Researcher: The target is the toxin component of an Actinomycetes toxin-antitoxin system.

Target sequence: MLTKVNKVEVKESAYKHGVSTIDLLHAVNTPIDVFPMDGYRIVIGAGTDGTLLEIGIRNQVIFHAMKARPKYLRRKR

Starting binder: NQEEAEAAEMAGLTEEEKVRKLIQRVRNFKYGVRLLRRAIREGDIQRARNILSFRPTARRVIVRQAARLEPRARRKLIRAARRIAAQ

A model of the two together, with the target as the first chain:
């Protein structure tokens, strides 16, 4: 059985801050906030331990993943 | 396993560094409350479910790690958490 995210590519740059594949996929598949940018989006979701992660995604390619920075968590909408 | 990953993350940190990390976890926990209220207000049931799914785990991590702090550091955390809750 293939995973639901097999059409989403994860670039090597997404791993440079030490977020595991399991945690970043959990976060992107259970989004709690989304910030549209110019040509990409930042998805906020939780890793398996409840840590909030920011995931950068462009055209179904994940290029960035790290612990969510406060600027995404303090924005009022 | 999650508890082992938590212990490894905190290993080698001073009590002050642990408090700073836990204060940020408390801020993130309050942020989840605001997002949940917004999701309910907007009728976004799936986002509300997603938010509710992580909150018990996030709370358990805070409580477990706070219990391991030295008494002075734990009092600092509790005071900060009360200030955050009042905002």
């Amino acid at each position: 059985m293939l995973t639901k995210v097999n059409k989403v590519e994860v670039k090597e740059s997404a791993y440079k801050h030490g977020v595991s594949t399991i945690d970043l996929l959990h976060a992107v598949n259970t989004p709690i906030d989304v910030f549209p940018m110019d040509g990409y989006r930042i998805v906020i979701g939780a890793g398996t331990d409840g840590t909030l992660l920011e995931i950068g995604i462009r055209n179904q390619v994940i290029f960035h993943a790290m612990k969510a920075r406060p600027k995404y968590l303090r924005r009022k909408r | 396993n999650q508890e082992e990953a938590e212990a490894a993350e905190m290993a080698g940190l001073t009590e002050e560094e642990k408090v700073r990390k836990l204060i940020q976890r408390v801020r993130n926990f309050k942020y989840g409350v605001r997002l949940l209220r917004r999701a309910i207000r907007e009728g976004d049931i799936q986002r509300a479910r997603n938010i509710l799914s992580f909150r018990p785990t996030a709370r358990r991590v805070i409580v477990r790690q706070a219990a391991r702090l030295e008494p002075r550091a734990r009092r600092k955390l509790i005071r900060a958490a009360r200030r955050i809750a009042a905002q």

Modeller: All structures and binding effects here are computed predictions, not measurements.

Researcher: Does binding get better or worse with Q2E and A58I? Binder Gln2 grazes target Thr48 and Asp49, while Ala58 grazes target Asp49 and Gly50.

Modeller: Much worse, by prediction, with no reliable pose. Glutamate may repel target Asp49, or isoleucine may crowd Gly50.

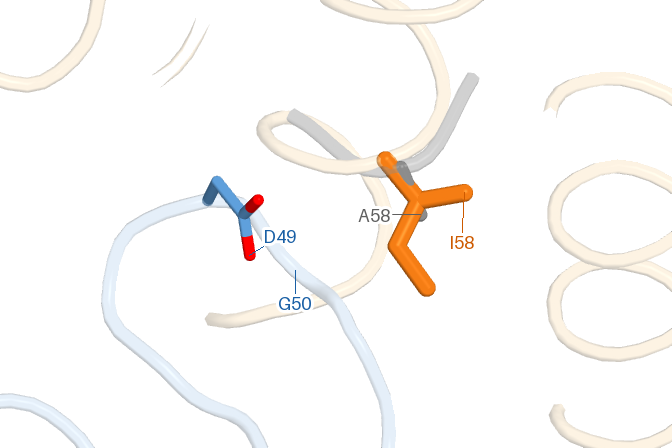
A58I beside target Asp49 and Gly50, with the old side chain gray, the new orange and target residues blue. Throughout, dashed lines are the polar contacts of just the one model drawn; the description keeps to bonds found in a majority of the models.

Researcher: What would you expect from R25N and R38K? These helix 2 arginines form salt bridges with target Asp49 and Asp33, respectively.

Modeller: Expect weaker binding, with an uncertain pose. Asparagine lacks the charge, and lysine may pair less well with aspartate.

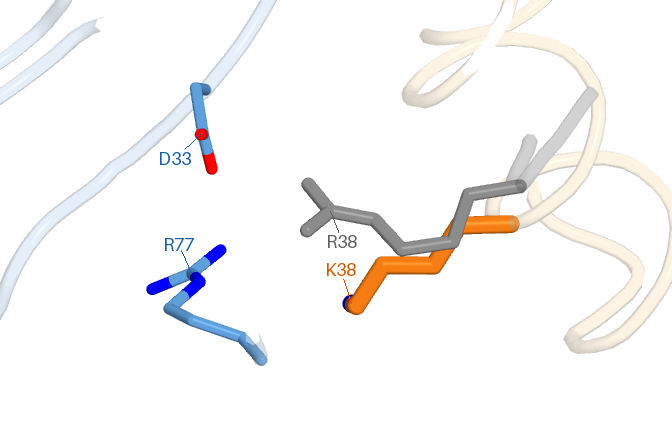
R38K with target Asp33 and Arg77.

Researcher: Would N28Y and I51T make the complex more or less stable? Binder Asn28 rests against target Leu52 and Leu73, and Ile51 against target Ile32.

Modeller: Far more stable in the model, so this becomes the baseline. Tyr28 packs against target Thr51, Leu52 and Leu73 and hydrogen-bonds to Ala68's backbone, while Thr51 of the binder only brushes target Ile32. The ring plausibly fills a hydrophobic patch, though neither substitution is tested alone.

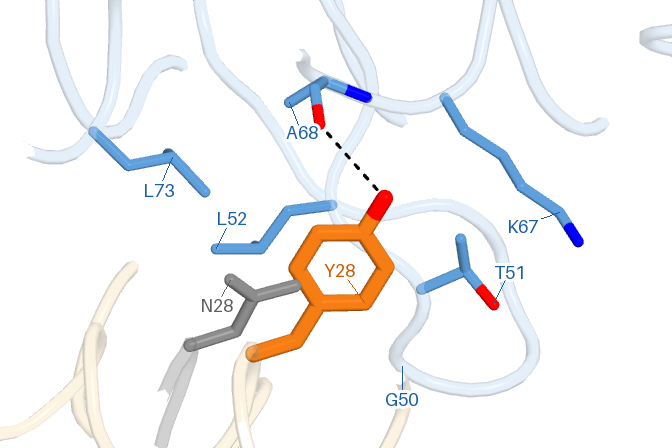
N28Y among target Thr51, Leu52, Ala68 and Leu73.

Researcher: Would Y28E and R68K disrupt binding? Binder Tyr28 holds that patch, and Arg68 has no lasting target contact.

Modeller: Yes, severe disruption is predicted. Glu28 scarcely reaches target Leu52, and Lys68 stays uninvolved. A charge probably suits those leucines poorly.

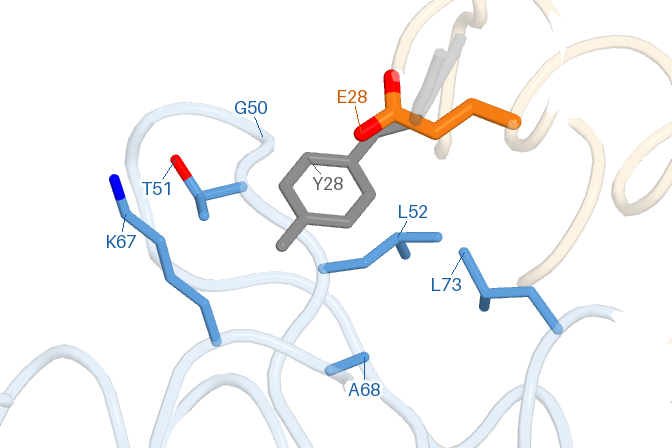
Y28E near target Leu52, Ala68 and Leu73.

Researcher: Might Q2M with E6G bind more poorly? In helix 1, Gln2 skims target Thr48 and Asp49, and Glu6 makes no steady contact.

Modeller: Yes, much poorer binding is expected, without a dependable pose. The contacts don't explain it, though glycine may loosen the helix.

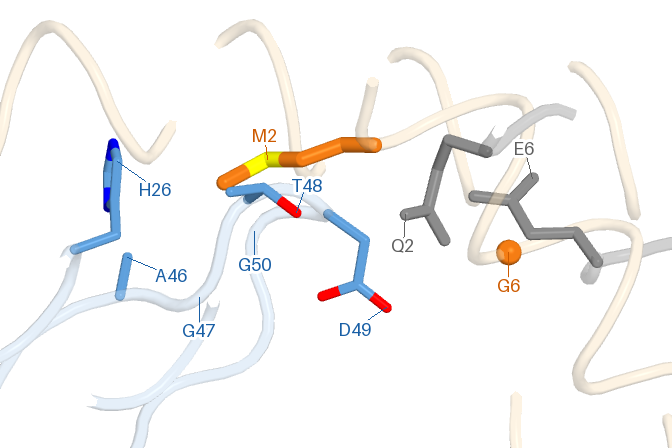
Q2M and E6G overlaid on the earlier pose, near target Thr48 and Asp49.

Researcher: Is complex formation favoured or disfavoured by E15Q and R34M? Binder Glu15 has no regular partner, and Arg34 brushes target Leu73 and Arg74.

Modeller: Favoured, by prediction, and both carry forward. Met34 packs against target Arg74, while Gln15 stays free. Removing a positive charge beside that arginine may help.

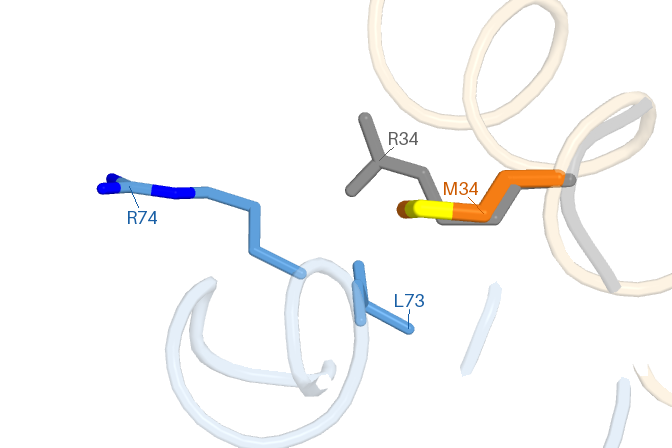
R34M beside target Leu73 and Arg74.

Researcher: Is binding better or worse with Q2M and R41L? Binder Gln2 now lies against target Asp49, and Arg41 grazes target Arg77.

Modeller: Worse, the model suggests. Met2 keeps its contact, Leu41 has none, and binder Tyr28 loses its packing against target Ala68. The cause is unclear.

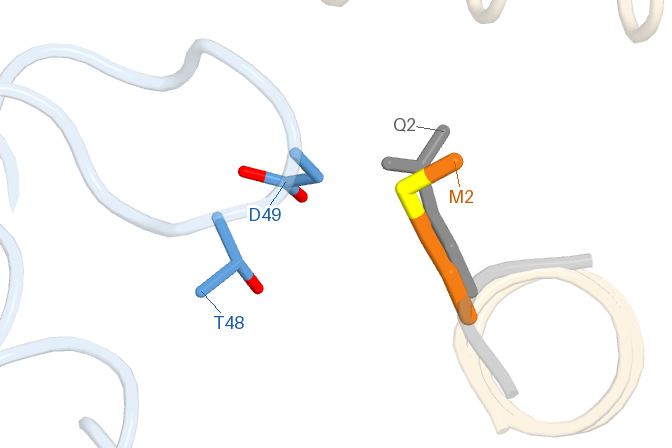
Q2M near target Thr48 and Asp49.

Researcher: What should R41N and A58G do? Binder Arg41 skims target Arg77, and Ala58, in helix 3, now sits against target Gly50.

Modeller: Expect much weaker binding. Neither new residue holds a contact, and the pose shifts. Alanine's methyl may provide a close fit that glycine cannot.

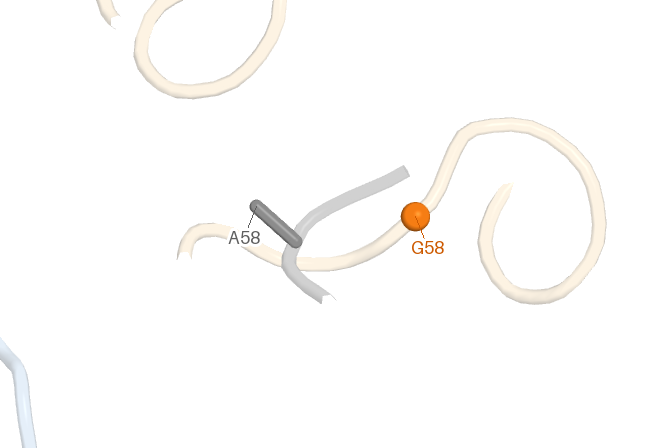
A58G, with the old binder overlaid on the new pose.

Researcher: Is the complex more or less stable with R25E and F54I? Binder Arg25 bonds to target Asp49 and Thr51, while Phe54 covers target Ile32, Ala46, Gly50 and Leu52.

Modeller: Far less stable, as modelled, with no trustworthy pose. Glutamate probably repels target Asp49, and isoleucine may not span the patch.

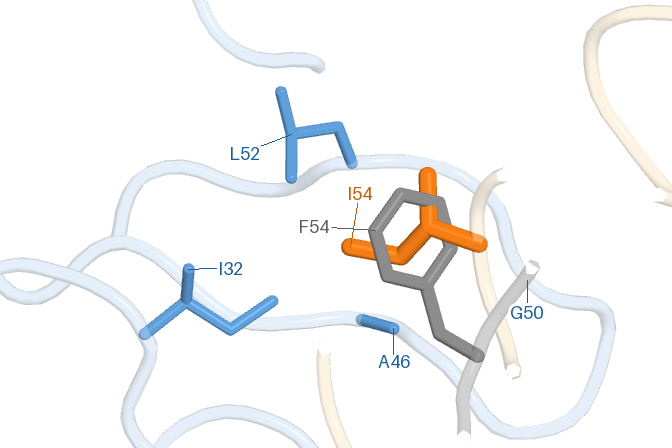
F54I facing target Ile32, Ala46, Gly50 and Leu52.

Researcher: Would R47N and F54M disrupt binding? Binder Arg47 bonds to the target's Ile32 backbone and Asp33 side chain, and Phe54 covers the same patch.

Modeller: Yes, badly, according to the prediction, and no clear pose emerges. Asparagine cannot keep the salt bridge, though either substitution could be responsible.

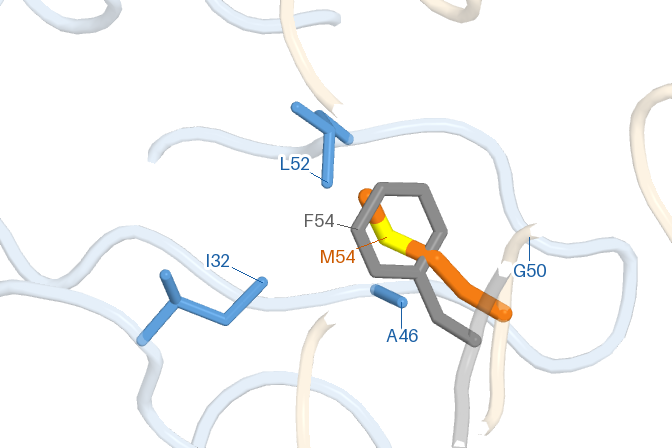
F54M facing target Ile32, Ala46, Gly50 and Leu52.

Researcher: Might R25K with R38E bind more poorly? Binder Arg25 grips target Asp49, and Arg38 bonds to target Asp33 and Arg75's backbone.

Modeller: Yes, far poorer binding is expected. Lys25 keeps the salt bridge but loses the backbone hydrogen bond to target Asp49. Glu38 pairs with target Arg75 instead of Asp33, apparently a poor exchange.

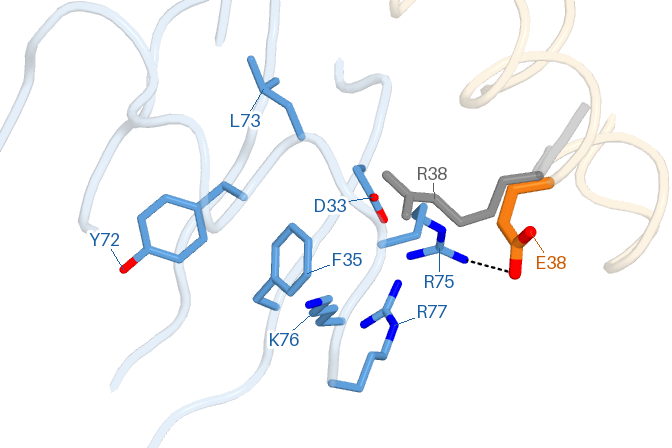
R38E near target Asp33, Arg75 and Arg77.

Researcher: Do Y28W and R47D favour or disfavour the complex? Binder Tyr28 nestles among target Thr51, Leu52, Ala68 and Leu73, and Arg47 pairs with target Asp33.

Modeller: They strongly disfavour it in the model, leaving the pose unresolved. Tryptophan lacks tyrosine's hydroxyl and may be too bulky, while aspartate could repel target Asp33.

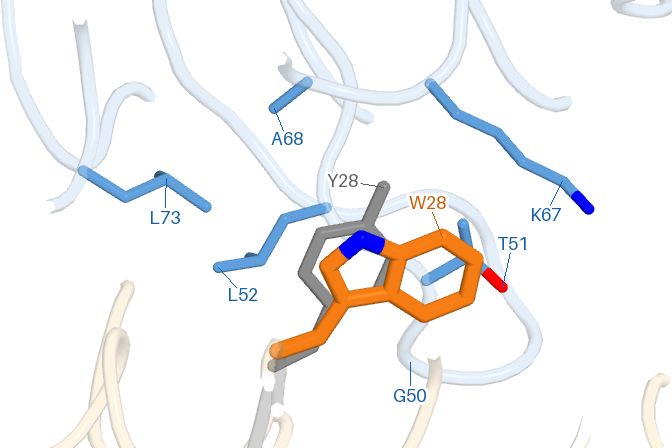
Y28W overlaid on the earlier pose, near target Leu52, Ala68 and Leu73.

Researcher: Does binding get better or worse with F54M and P56T? Binder Phe54 covers target Ile32, Ala46, Gly50 and Leu52, while Pro56 has no stable contact.

Modeller: Better, by prediction, giving a new baseline. Met54 keeps those partners, Thr56 stays free, and binder Thr57 gains contact with target Gly50. Flexible methionine may fit well, or removing proline may relax helix 3. This also points to R47N as the earlier liability.

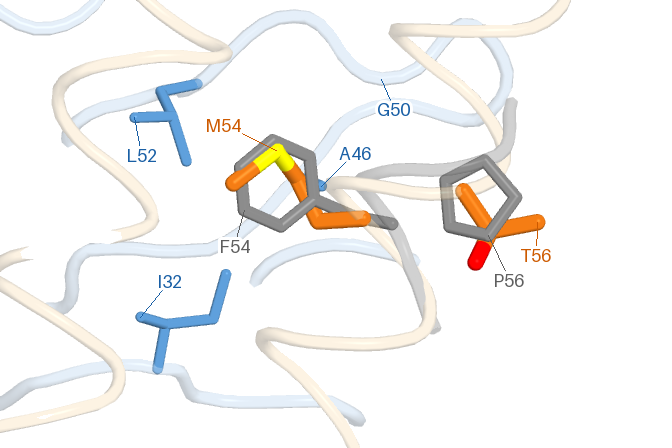
F54M and P56T, with target Ile32, Ala46, Gly50 and Leu52.

Researcher: What would you expect from M54V and A58T? Binder Met54 spans that patch, and Ala58 meets target Gly50.

Modeller: Expect much weaker binding. Val54 reaches only target Ala46, although Thr58 hydrogen-bonds to target Gly50's backbone. Valine is probably too short.

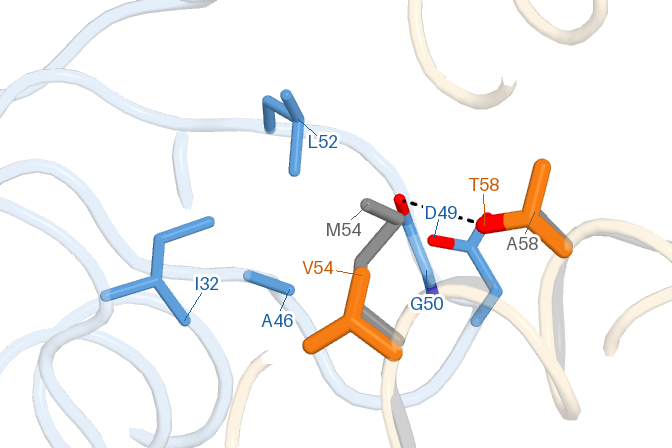
M54V and A58T near target Ile32, Ala46, Gly50 and Leu52.

Researcher: Would R25Q and L35I leave the complex more or less stable? Binder Arg25 holds target Asp49, and Leu35 contacts target Ile32 and Leu52.

Modeller: Much less stable, computationally. Gln25 bonds to target Thr51 instead, and Ile35 retains only target Ile32. Losing both the salt bridge and some packing may explain it.

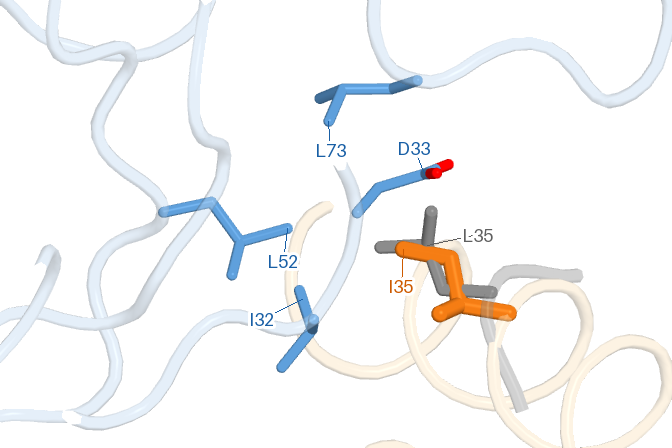
L35I near target Ile32 and Leu52.

Researcher: Would Y31R and E42W disrupt binding? Binder Tyr31 leans on target Leu73 and Arg74, and Glu42 pairs with target Arg77.

Modeller: Yes, heavy disruption is predicted, with no convincing pose. Adding a positive charge and removing a negative one probably clashes with the target's basic tail.

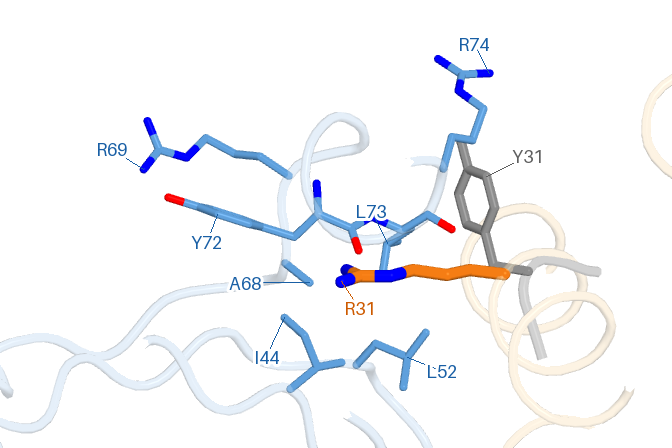
Y31R overlaid on the earlier pose, near target Leu73 and Arg74.

Researcher: Might L35E with A58L bind more poorly? Binder Leu35 touches target Ile32 and Leu52, and Ala58 touches target Gly50.

Modeller: Yes, much poorer binding is expected. The pose shifts, Glu35 loses contact, and Leu58 only grazes target Gly50. Glutamate likely suits the hydrophobic surface poorly, and leucine may not fit where alanine does.

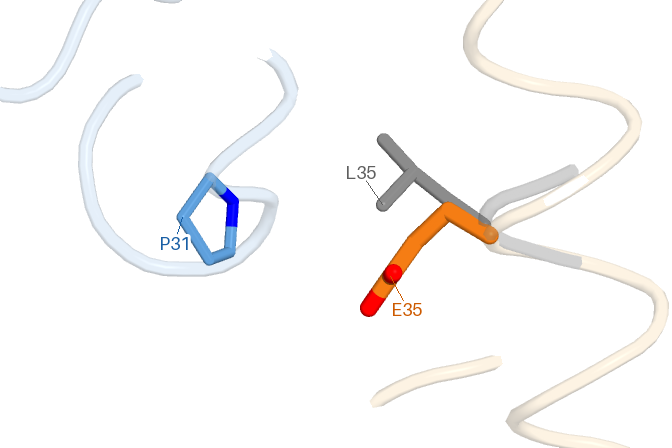
L35E near target Pro31, with the old binder overlaid on the new pose.

Researcher: Which design is best overall?

Modeller: The one carrying E15Q, N28Y, R34M, I51T, F54M and P56T. It is predicted to bind far better than the start, with a confidently modelled interface.

Its sequence: NQEEAEAAEMAGLTQEEKVRKLIQRVRYFKYGVMLLRRAIREGDIQRARNTLSMRTTARRVIVRQAARLEPRARRKLIRAARRIAAQ

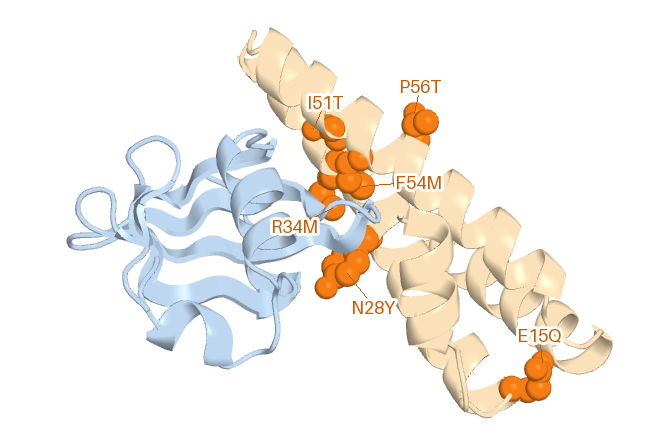
The final complex, with the target pale blue, the binder pale orange and changed side chains as orange spheres.

Researcher: What does this target want from a binder?

Modeller: The predictions favour a hydrophobic centre on helices 2 and 3, though paired substitutions make individual roles tentative. Binder Tyr28 supplies a ring and a hydrogen bond, while Leu35 and the long, nonpolar Met54 cover target Ile32 and Leu52. Position 58 seems to need alanine against target Gly50.

Around that centre, they favour binder Arg25 facing target Asp49, and Arg38 and Arg47 facing target Asp33. The target's basic tail suits uncharged Tyr31 and Met34 beside its Arg74, and Glu42 opposite its Arg77. They argue against replacing those three binder arginines, putting charges in the centre, using valine or isoleucine at 54, or introducing glycine into the helices.